A minibinder against a sensor domain-containing diguanylate cyclase

The target was a sensor domain-containing diguanylate cyclase from Paenibacillus, possibly one domain of it: MQPSPSGHDVFFRQLFDQSTDLIQGITLDYNLAYISPSCSTLLKRSPEDLLGQPCYSHIYEDDLIRFQQAVEQLIHEQIPFHLQYRYVQANGSLIWLESKGSLIQIEHNLTGVGFITRDISEHKSIEENLTQMAYYDSLTTLPNRRLFQDRYYQSLLAAKRYQRKMALLYLDLDDFKLINDHYGHAVGDDLLKMVAARLSHCVRDPDTVCRLGGDEFVILLQQFEQKEDIVKVSERVLDAISSRFVIQHHDIFITCSMGAAYYPHDGSDGNELLDIADAAMYQAKRSGKNDIKL

The starting design was an 87-residue minibinder: MKVRRYKPEDNLRLMYFRYKGYKVDILVEKDGDDYTVGNYRILKDGDFVDVDLSLSDLQEAVDEIEDVSEDKVAEVLKDIVLDKLNQ

Computed backbone of the complex, before any changes:
């Protein structure tokens, strides 16, 4: 609270009003007492719509408890506020904000809280892109070999610890090179994208579908009851992949060959299970393709 | 039924809805005016639901649509799945 405006006070208010950063002041009752005009650009909301309302009115619902706890800790425990959170703009869109907040004291009387807030949406987008590049295949958006290896060994550890079953399915598209040779790589790339999407619909949420490179895929199955569940997934895969594709006005037919390894039945060593699945896939290719070997 | 693209340039459409605890996802592949049902899954409580409904059943229904459009495909596919779930 300021007593009366002075030339000094008016000058500092103009400085804050001209700031491109979002500057907020709240009361100890959590209500907005000041917000810089930049809120119209950043939040798509006018100061008139925000003043007098709780500071947390438009925080994204999954972030609300964290935000409220951080404000409570600042006011009651004097822990500096520093939080990244999502905010709901007036049009319903989400943005990522980062706020730093501190107590406002005048002559040792706690008066309120000040926040300086910036838009970090571009930074979040860059972090997401780097994660995608590191762990996901750029063509199909499936997990890549690196993410597969991480999930595989963690799944194996969990299966050993909790006495659960786990399975690997190695998959290779039959004669994919002939598709590229006949139709060109653009059609081949589209086929890989469609294969990836069809495979993703053959599995449940805890399962993982990965592209290892080229025309090779792997499926990690978790939390199944019996070996017959692996067979059912394999039949779904064979059926989905052998169904017609229409790509750039071409009817395209392709099959796949698969090999499986099953923990604990086929062994407990991670590298041995990979070798067993790979060898089984090779047998499927040699014995006629469009099949699975267990 | 909701329809979602993975990316603006993708030929893939995820057509999906929820109904009485069922989670239904239908993968539709678009090439001009050709619509292909690439796959589907129906889950309840995280597990597959066994319905008597093949990919060819769904494709036949899509192939019968006059003056086909994405909206008509979504409605036809939704109706077929709902009929099976209500049996």
């Amino acid at each position: 609270m300021q007593p009366s405006p002075s030339g000094h006070d008016v000058f500092f208010r103009q400085l804050f009003d001209q700031s491109t950063d979002l500057i907020q002041g709240i009361t100890l009752d959590y209500n907005l007492a000041y917000i810089s005009p930049s809120c119209s650009t950043l939040l798509k909301r006018s100061p008139e719509d925000l003043l007098g309302q709780p500071c947390y009115s438009h925080i994204y619902e999954d972030d609300l408890i964290r935000f409220q706890q951080a404000v409570e800790q600042l006011i009651h425990e004097q822990i500096p506020f520093h939080l990244q959170y999502r905010y709901v703009q007036a049009n319903g869109s989400l943005i990522w904000l980062e706020s730093k907040g501190s107590l406002i004291q005048i002559e040792h009387n706690l008066t309120g809280v000040g926040f300086i807030t910036r838009d970090i949406s571009e930074h979040k987008s860059i972090e997401e892109n780097l994660t995608q590049m590191a762990y996901y295949d750029s063509l199909t958006t499936l997990p890549n070999r690196r993410l597969f290896q991480d999930r595989y060994y963690q799944s194996l550890l969990a299966a050993k610890r909790y006495q659960r079953k786990m399975a690997l399915l190695y998959l290779d598209l039959d004669d994919f090179k002939l598709i590229n040779d006949h139709y060109g790589h653009a059609v081949g790339d589209d086929l890989l994208k469609m294969v990836a999407a069809r495979l993703s619909h053959c599995v449940r949420d805890p399962d993982t579908v990965c592209r290892l490179g080229g025309d090779e895929f792997v499926i990690l199955l978790q939390q199944f009851e019996q070996k017959e569940d692996i067979v059912k997934v394999s039949e779904r895969v064979l059926d989905a992949i052998s169904s017609r594709f229409v790509i750039q006005h071409h009817d395209i037919f392709i099959t796949c060959s698969m090999g499986a390894a099953y923990y604990p039945h086929d062994g407990s060593d991670g590298n041995e299970l990979l070798d067993i699945a790979d060898a089984a896939m090779y047998q499927a290719k040699r014995s006629g393709k469009n099949d699975i070997k267990l | 039924m909701k329809v979602r693209r993975y990316k603006p340039e993708d030929n893939l459409r995820l057509m999906y809805f929820r109904y009485k605890g069922y989670k239904v996802d239908i993968l539709v592949e678009k090439d001009g005016d050709d619509y292909t049902v690439g796959n589907y899954r129906i889950l309840k409580d995280g597990d597959f639901v066994d319905v008597d409904l093949s990919l060819s059943d769904l494709q036949e229904a899509v192939d019968e649509i006059e003056d086909v459009s994405e909206d008509k495909v979504a409605e036809v596919l939704k109706d077929i799945v709902l009929d099976k779930l209500n049996q």

Every structure and outcome described here was computed, and none was measured.

The site centred on a target helix carrying M194, A197, R198 and H201. On one side lay a loop from V203 to D205, with R236 nearby, and on the other a strand and loop from V246 to H249. The binder met this surface mainly with three β-strands. Each candidate was made from the running best and compared with it.

The first candidate changed binder L to K at position 12, E to K at 29 and T to I at 36. L12 had rested on target A197, E29 had touched M194 and formed a salt bridge with R198, and T36 had grazed R198, R244 and V246. The candidate ranked far worse, with no reliable placement on the target. Putting a positive charge opposite R198 was a plausible cause, although no substitution was tested alone.

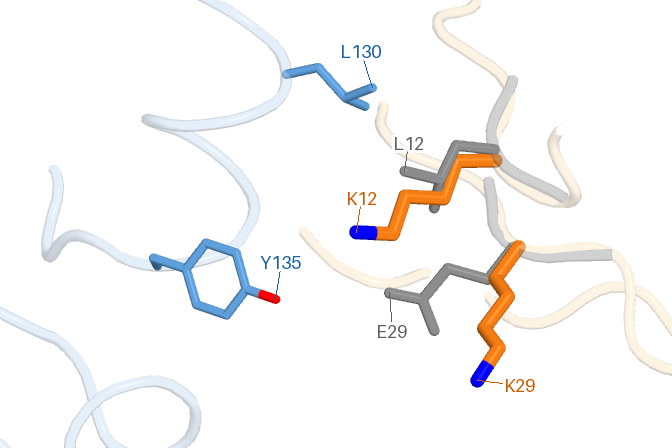
Binder E to K at 29 and L to K at 12 are superimposed beside target L130 and Y135, with old side chains gray, new ones orange and target residues blue. Only one of the repeated predictions is pictured each time, with dashes for its possible hydrogen bonds; the text counts only contacts that most of the models share.

The second candidate changed I to V at position 26, a third-strand residue without a lasting target contact. Predicted affinity was essentially unchanged, and the start remained the running best. Valine made no lasting contact either, so the missing carbon probably mattered little to the interface.

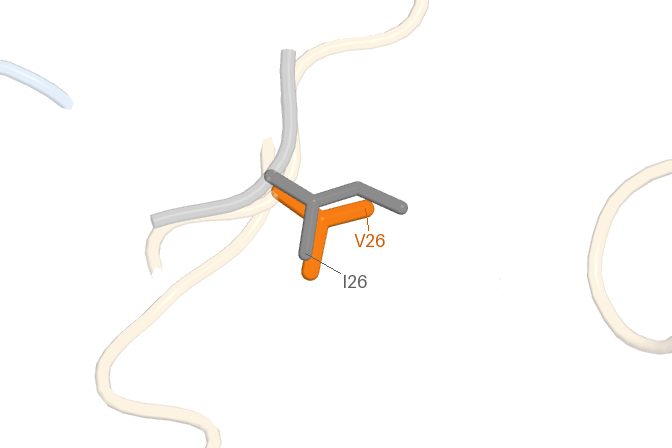
Binder I to V at 26 is shown, with no target residue near enough to draw.

Next came R to K at position 41, in the fourth strand, where arginine lay against target H201 and hydrogen-bonded to the backbone of V203. This candidate ranked about level and was not kept. Lysine reproduced both contacts, suggesting that another long, positive side chain could serve in this setting.

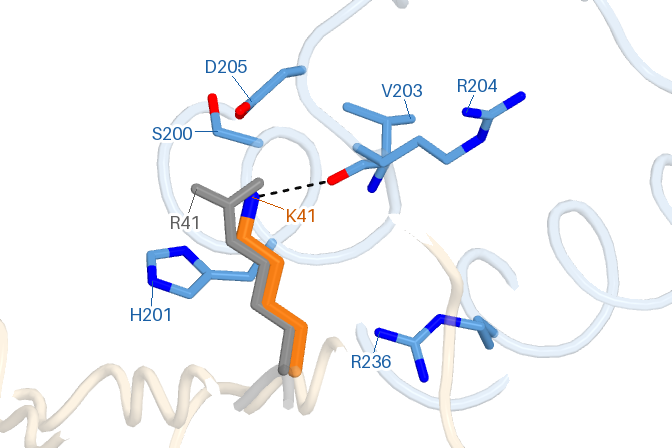
Binder R to K at 41 is shown with target H201, V203, R204 and D205.

The fourth candidate changed D to Y at position 31, in the third strand. Aspartate had touched target V246 and hydrogen-bonded to the backbone of Q248 and H249 and to the H249 side chain. Predicted affinity rose, making this the running best. Tyrosine lay against M194, V246, I247 and Q248 and hydrogen-bonded to D190. Its ring probably covered enough nonpolar surface to offset the lost hydrogen bonds.

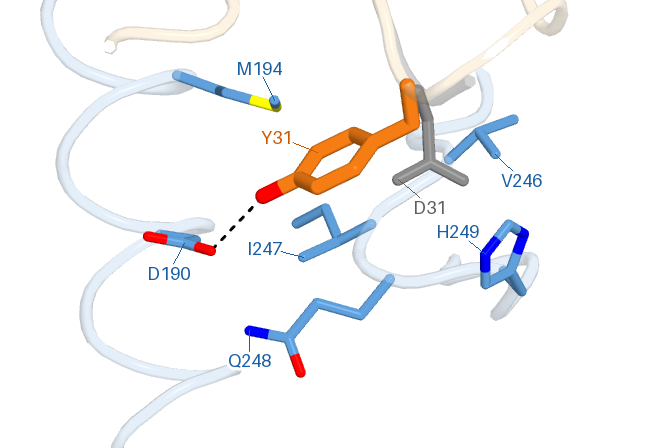
Binder D to Y at 31 is shown with target D190, M194 and V246 to H249.

The fifth candidate paired K to R at position 23 with R to M at 41. Both old residues formed salt bridges with target D205 in the running best, and R41 also held H201 and V203. The pair ranked far worse and yielded no dependable complex. Methionine has no charge or side-chain hydrogen-bond donor, which could explain the loss, though the substitution at 23 may have contributed.

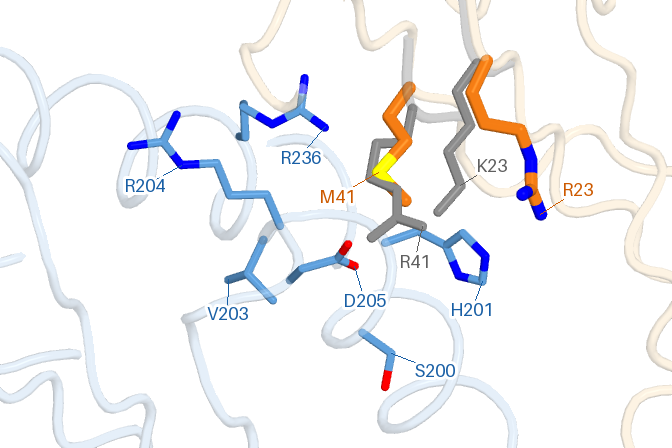
Binder R to M at 41 and K to R at 23 are shown with target H201, V203 and D205.

The sixth candidate combined L to Q at position 12, in the second strand, with I to V at 26. Leucine had contacted target A197, while isoleucine had no steady partner. Predicted affinity was higher, and both substitutions entered the running best. Glutamine only brushed K193, M194 and A197, and valine stayed out of steady contact. The earlier neutral result for valine pointed toward glutamine, but the contacts did not explain the gain.

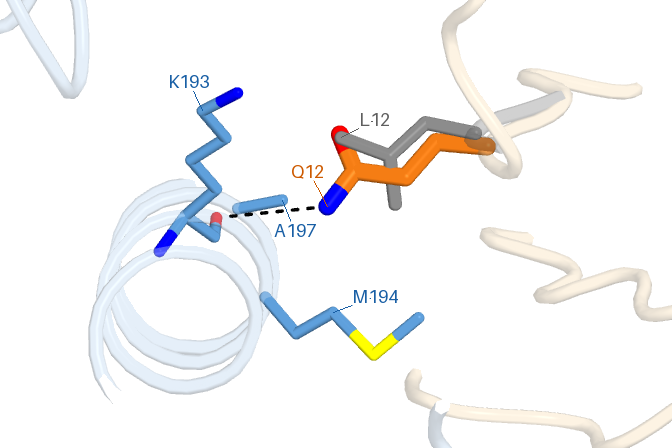
Binder L to Q at 12 is shown with target K193, M194 and A197.

The seventh candidate changed T to Y at position 36, in the fourth strand, where threonine skimmed target R198, R244 and V246. It ranked worse and was set aside. Tyrosine settled against R244 and V246, so closer contact had not helped, and the source of the cost was unclear.

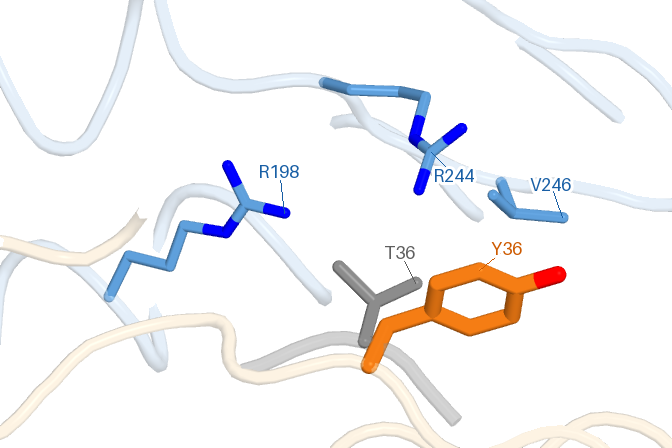
Binder T to Y at 36 is shown with target R198, R244 and V246.

The eighth candidate changed Y to D at position 31, G to F at 38 and F to R at 48. Y31 had covered target V246 to Q248, G38 had lightly met R198 and A240, and the loop residue F48 had nestled against C202, V203, R204 and R236. Predicted affinity fell steeply, and no credible arrangement emerged. A ring at 38 may have lacked room, and arginine at 48 may have been repelled by the target's arginines, but the effects could not be separated.

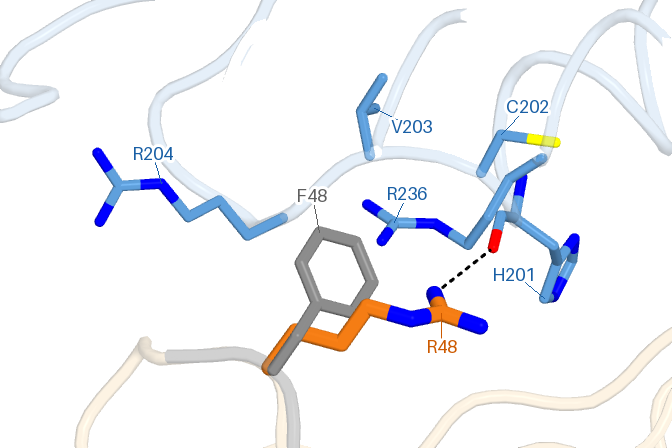
Binder F to R at 48 is shown with target C202, V203, R204 and R236.

The ninth candidate changed Q to L at position 12, Y to D at 31 and T to Y at 36. Q12 and T36 had made only glancing contacts, while Y31 lay on target V246 to Q248. This combination ranked better and became the running best. Leucine contacted M194 and A197, aspartate regained its hydrogen bonds to Q248 and H249, and Y36 rested on V246. Binder K7 also gained a hydrogen bond to the backbone of target S138.

Tyrosine at 36 had thus fared differently with different neighbours. Tyrosines at both 31 and 36 may have competed for space around V246, although the accompanying substitution at 12 left this uncertain.

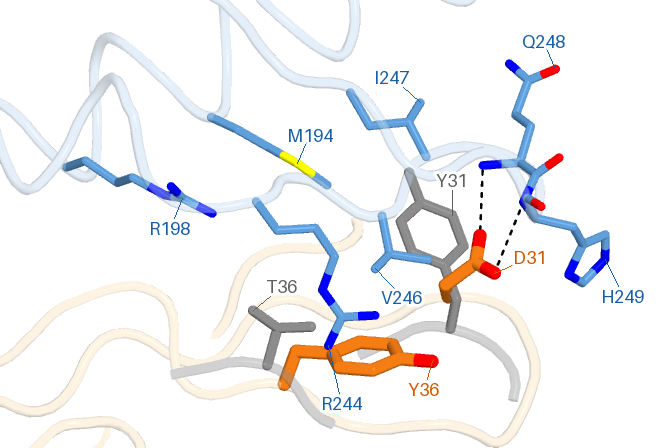
Binder Y to D at 31 and T to Y at 36 are shown with target R244, V246, Q248 and H249.

The tenth candidate changed D to P at position 47, a loop residue that formed a salt bridge with target R204. Predicted affinity was much lower. Proline scarcely reached R204, and binder D31 lost its packing against target Q248. Removing the charge pair was the likely cause, perhaps compounded by proline's constraint on the loop.

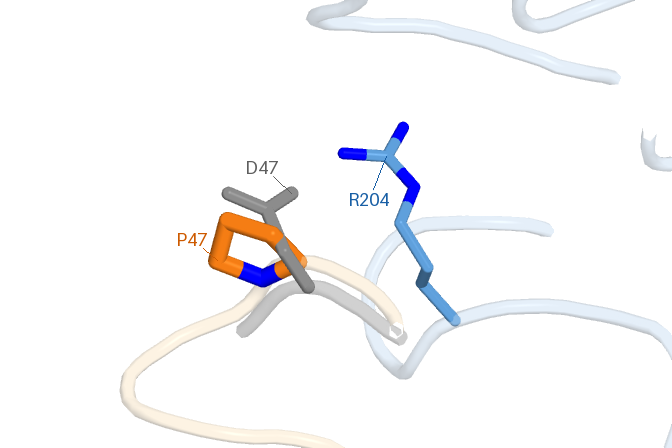
Binder D to P at 47 is shown with target R204.

The eleventh candidate again changed R to K at position 41, where arginine now contacted target H201, V203 and D205. It ranked far worse, and its placement was unreliable. The salt bridge to D205 had been absent when lysine was tolerated. Arginine's broad guanidinium group may have reached V203 and D205 together in a way that lysine's single amine could not.

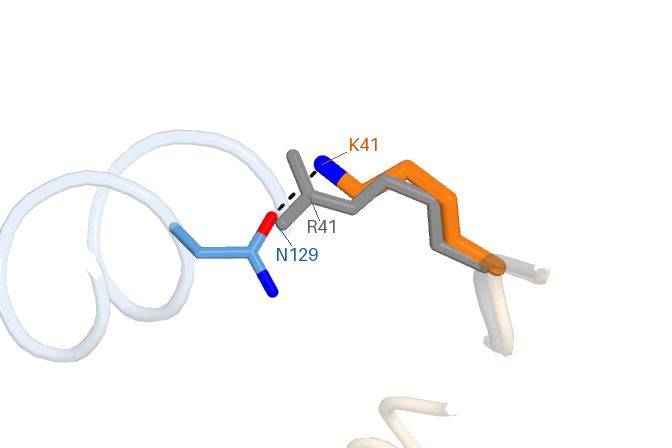
Binder R to K at 41 is shown in superposition beside target N129.

The twelfth candidate changed D to E at positions 10 and 57, in a loop and the first helix, neither in steady contact with the target. Predicted affinity fell. The glutamates found no steady partners, and the contacts of binder K7 with target S138 and of D31 with Q248 lost a hydrogen bond and packing, respectively. Meanwhile binder L14 met H201 and Y40 hydrogen-bonded to R236. A small shift in seating was possible, but neither substitution could be singled out.

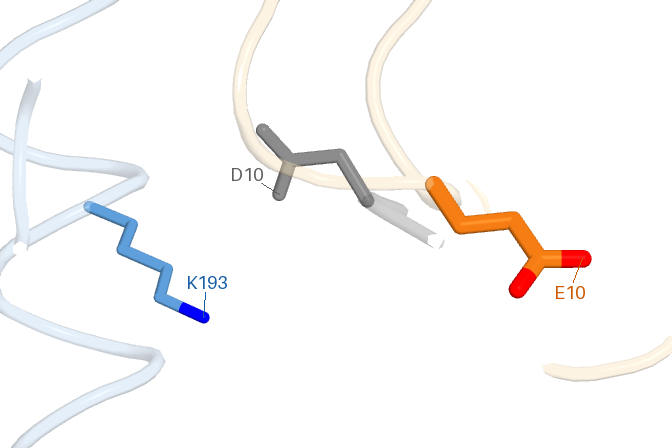
Binder D to E at 10 is shown with target K193.

The thirteenth candidate changed D to E at position 10, G to A at 38 and K to E at 72, in the second helix. Only G38 had made even slight regular contact, with target R198. The candidate ranked far worse, giving no trustworthy complex. Both candidates that enlarged residue 38 had fared badly, suggesting a tight space, though each carried other substitutions.

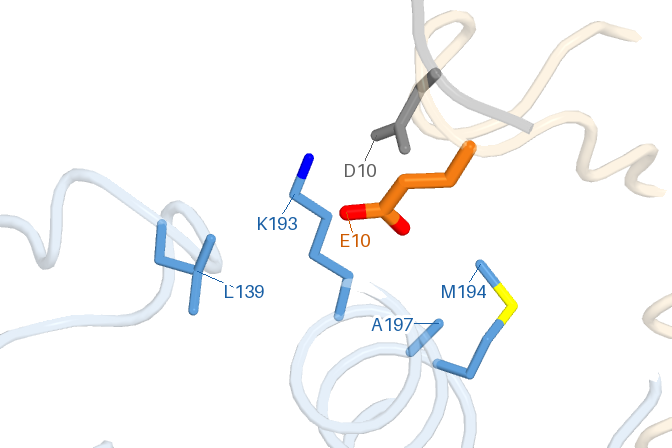
Binder D to E at 10 is shown with target L139, K193, M194 and A197.

The fourteenth candidate changed D to Y at position 25, a third-strand residue that just reached target H201. Predicted affinity fell sharply. The binder was modelled in a different position, with tyrosine hydrogen-bonded to S125 and lying against I126, N129 and M133. The ring may have been too bulky for the original interface.

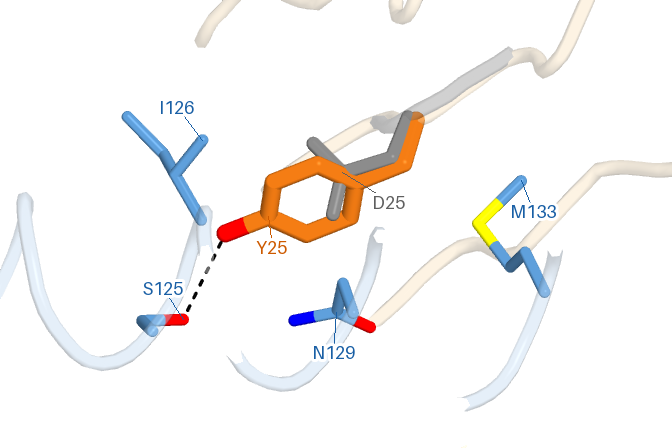
Binder D to Y at 25 is shown in superposition beside target S125, I126, N129 and M133.

The best design overall was the ninth candidate: MKVRRYKPEDNLRLMYFRYKGYKVDVLVEKDGDDYYVGNYRILKDGDFVDVDLSLSDLQEAVDEIEDVSEDKVAEVLKDIVLDKLNQ

It ranked far better than the start and had a confidently predicted interface, yet differed only by I to V at position 26 and T to Y at 36. Since valine alone had made little difference, tyrosine probably supplied most of the gain.

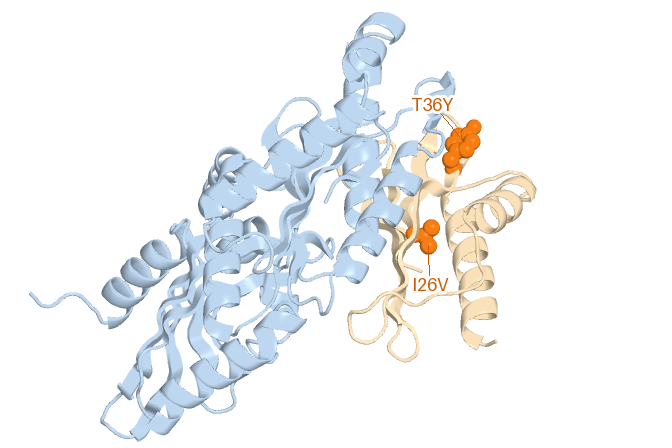
The whole final complex is shown with the target pale blue, the binder pale orange and the side chains altered from the start, at 26 and 36, as orange spheres.

The predictions favored nonpolar side chains on the target helix, supplied by binder L12 and L27, and an aromatic F48 against C202 to R204 and R236. Complementary charges surrounded them: binder E29 faced R198, D47 faced R204, and K23 and R41 faced D205, with arginine the safer choice at 41. Near target V246, the preferred arrangement was tyrosine at 36 beside a small, hydrogen-bonding aspartate at 31. The predictions disfavored proline at 47 and tyrosine at 25. Less certainly, they argued against tyrosines at both 31 and 36, positive charge at 29 or 48, an uncharged residue at 41, and anything larger than glycine at 38.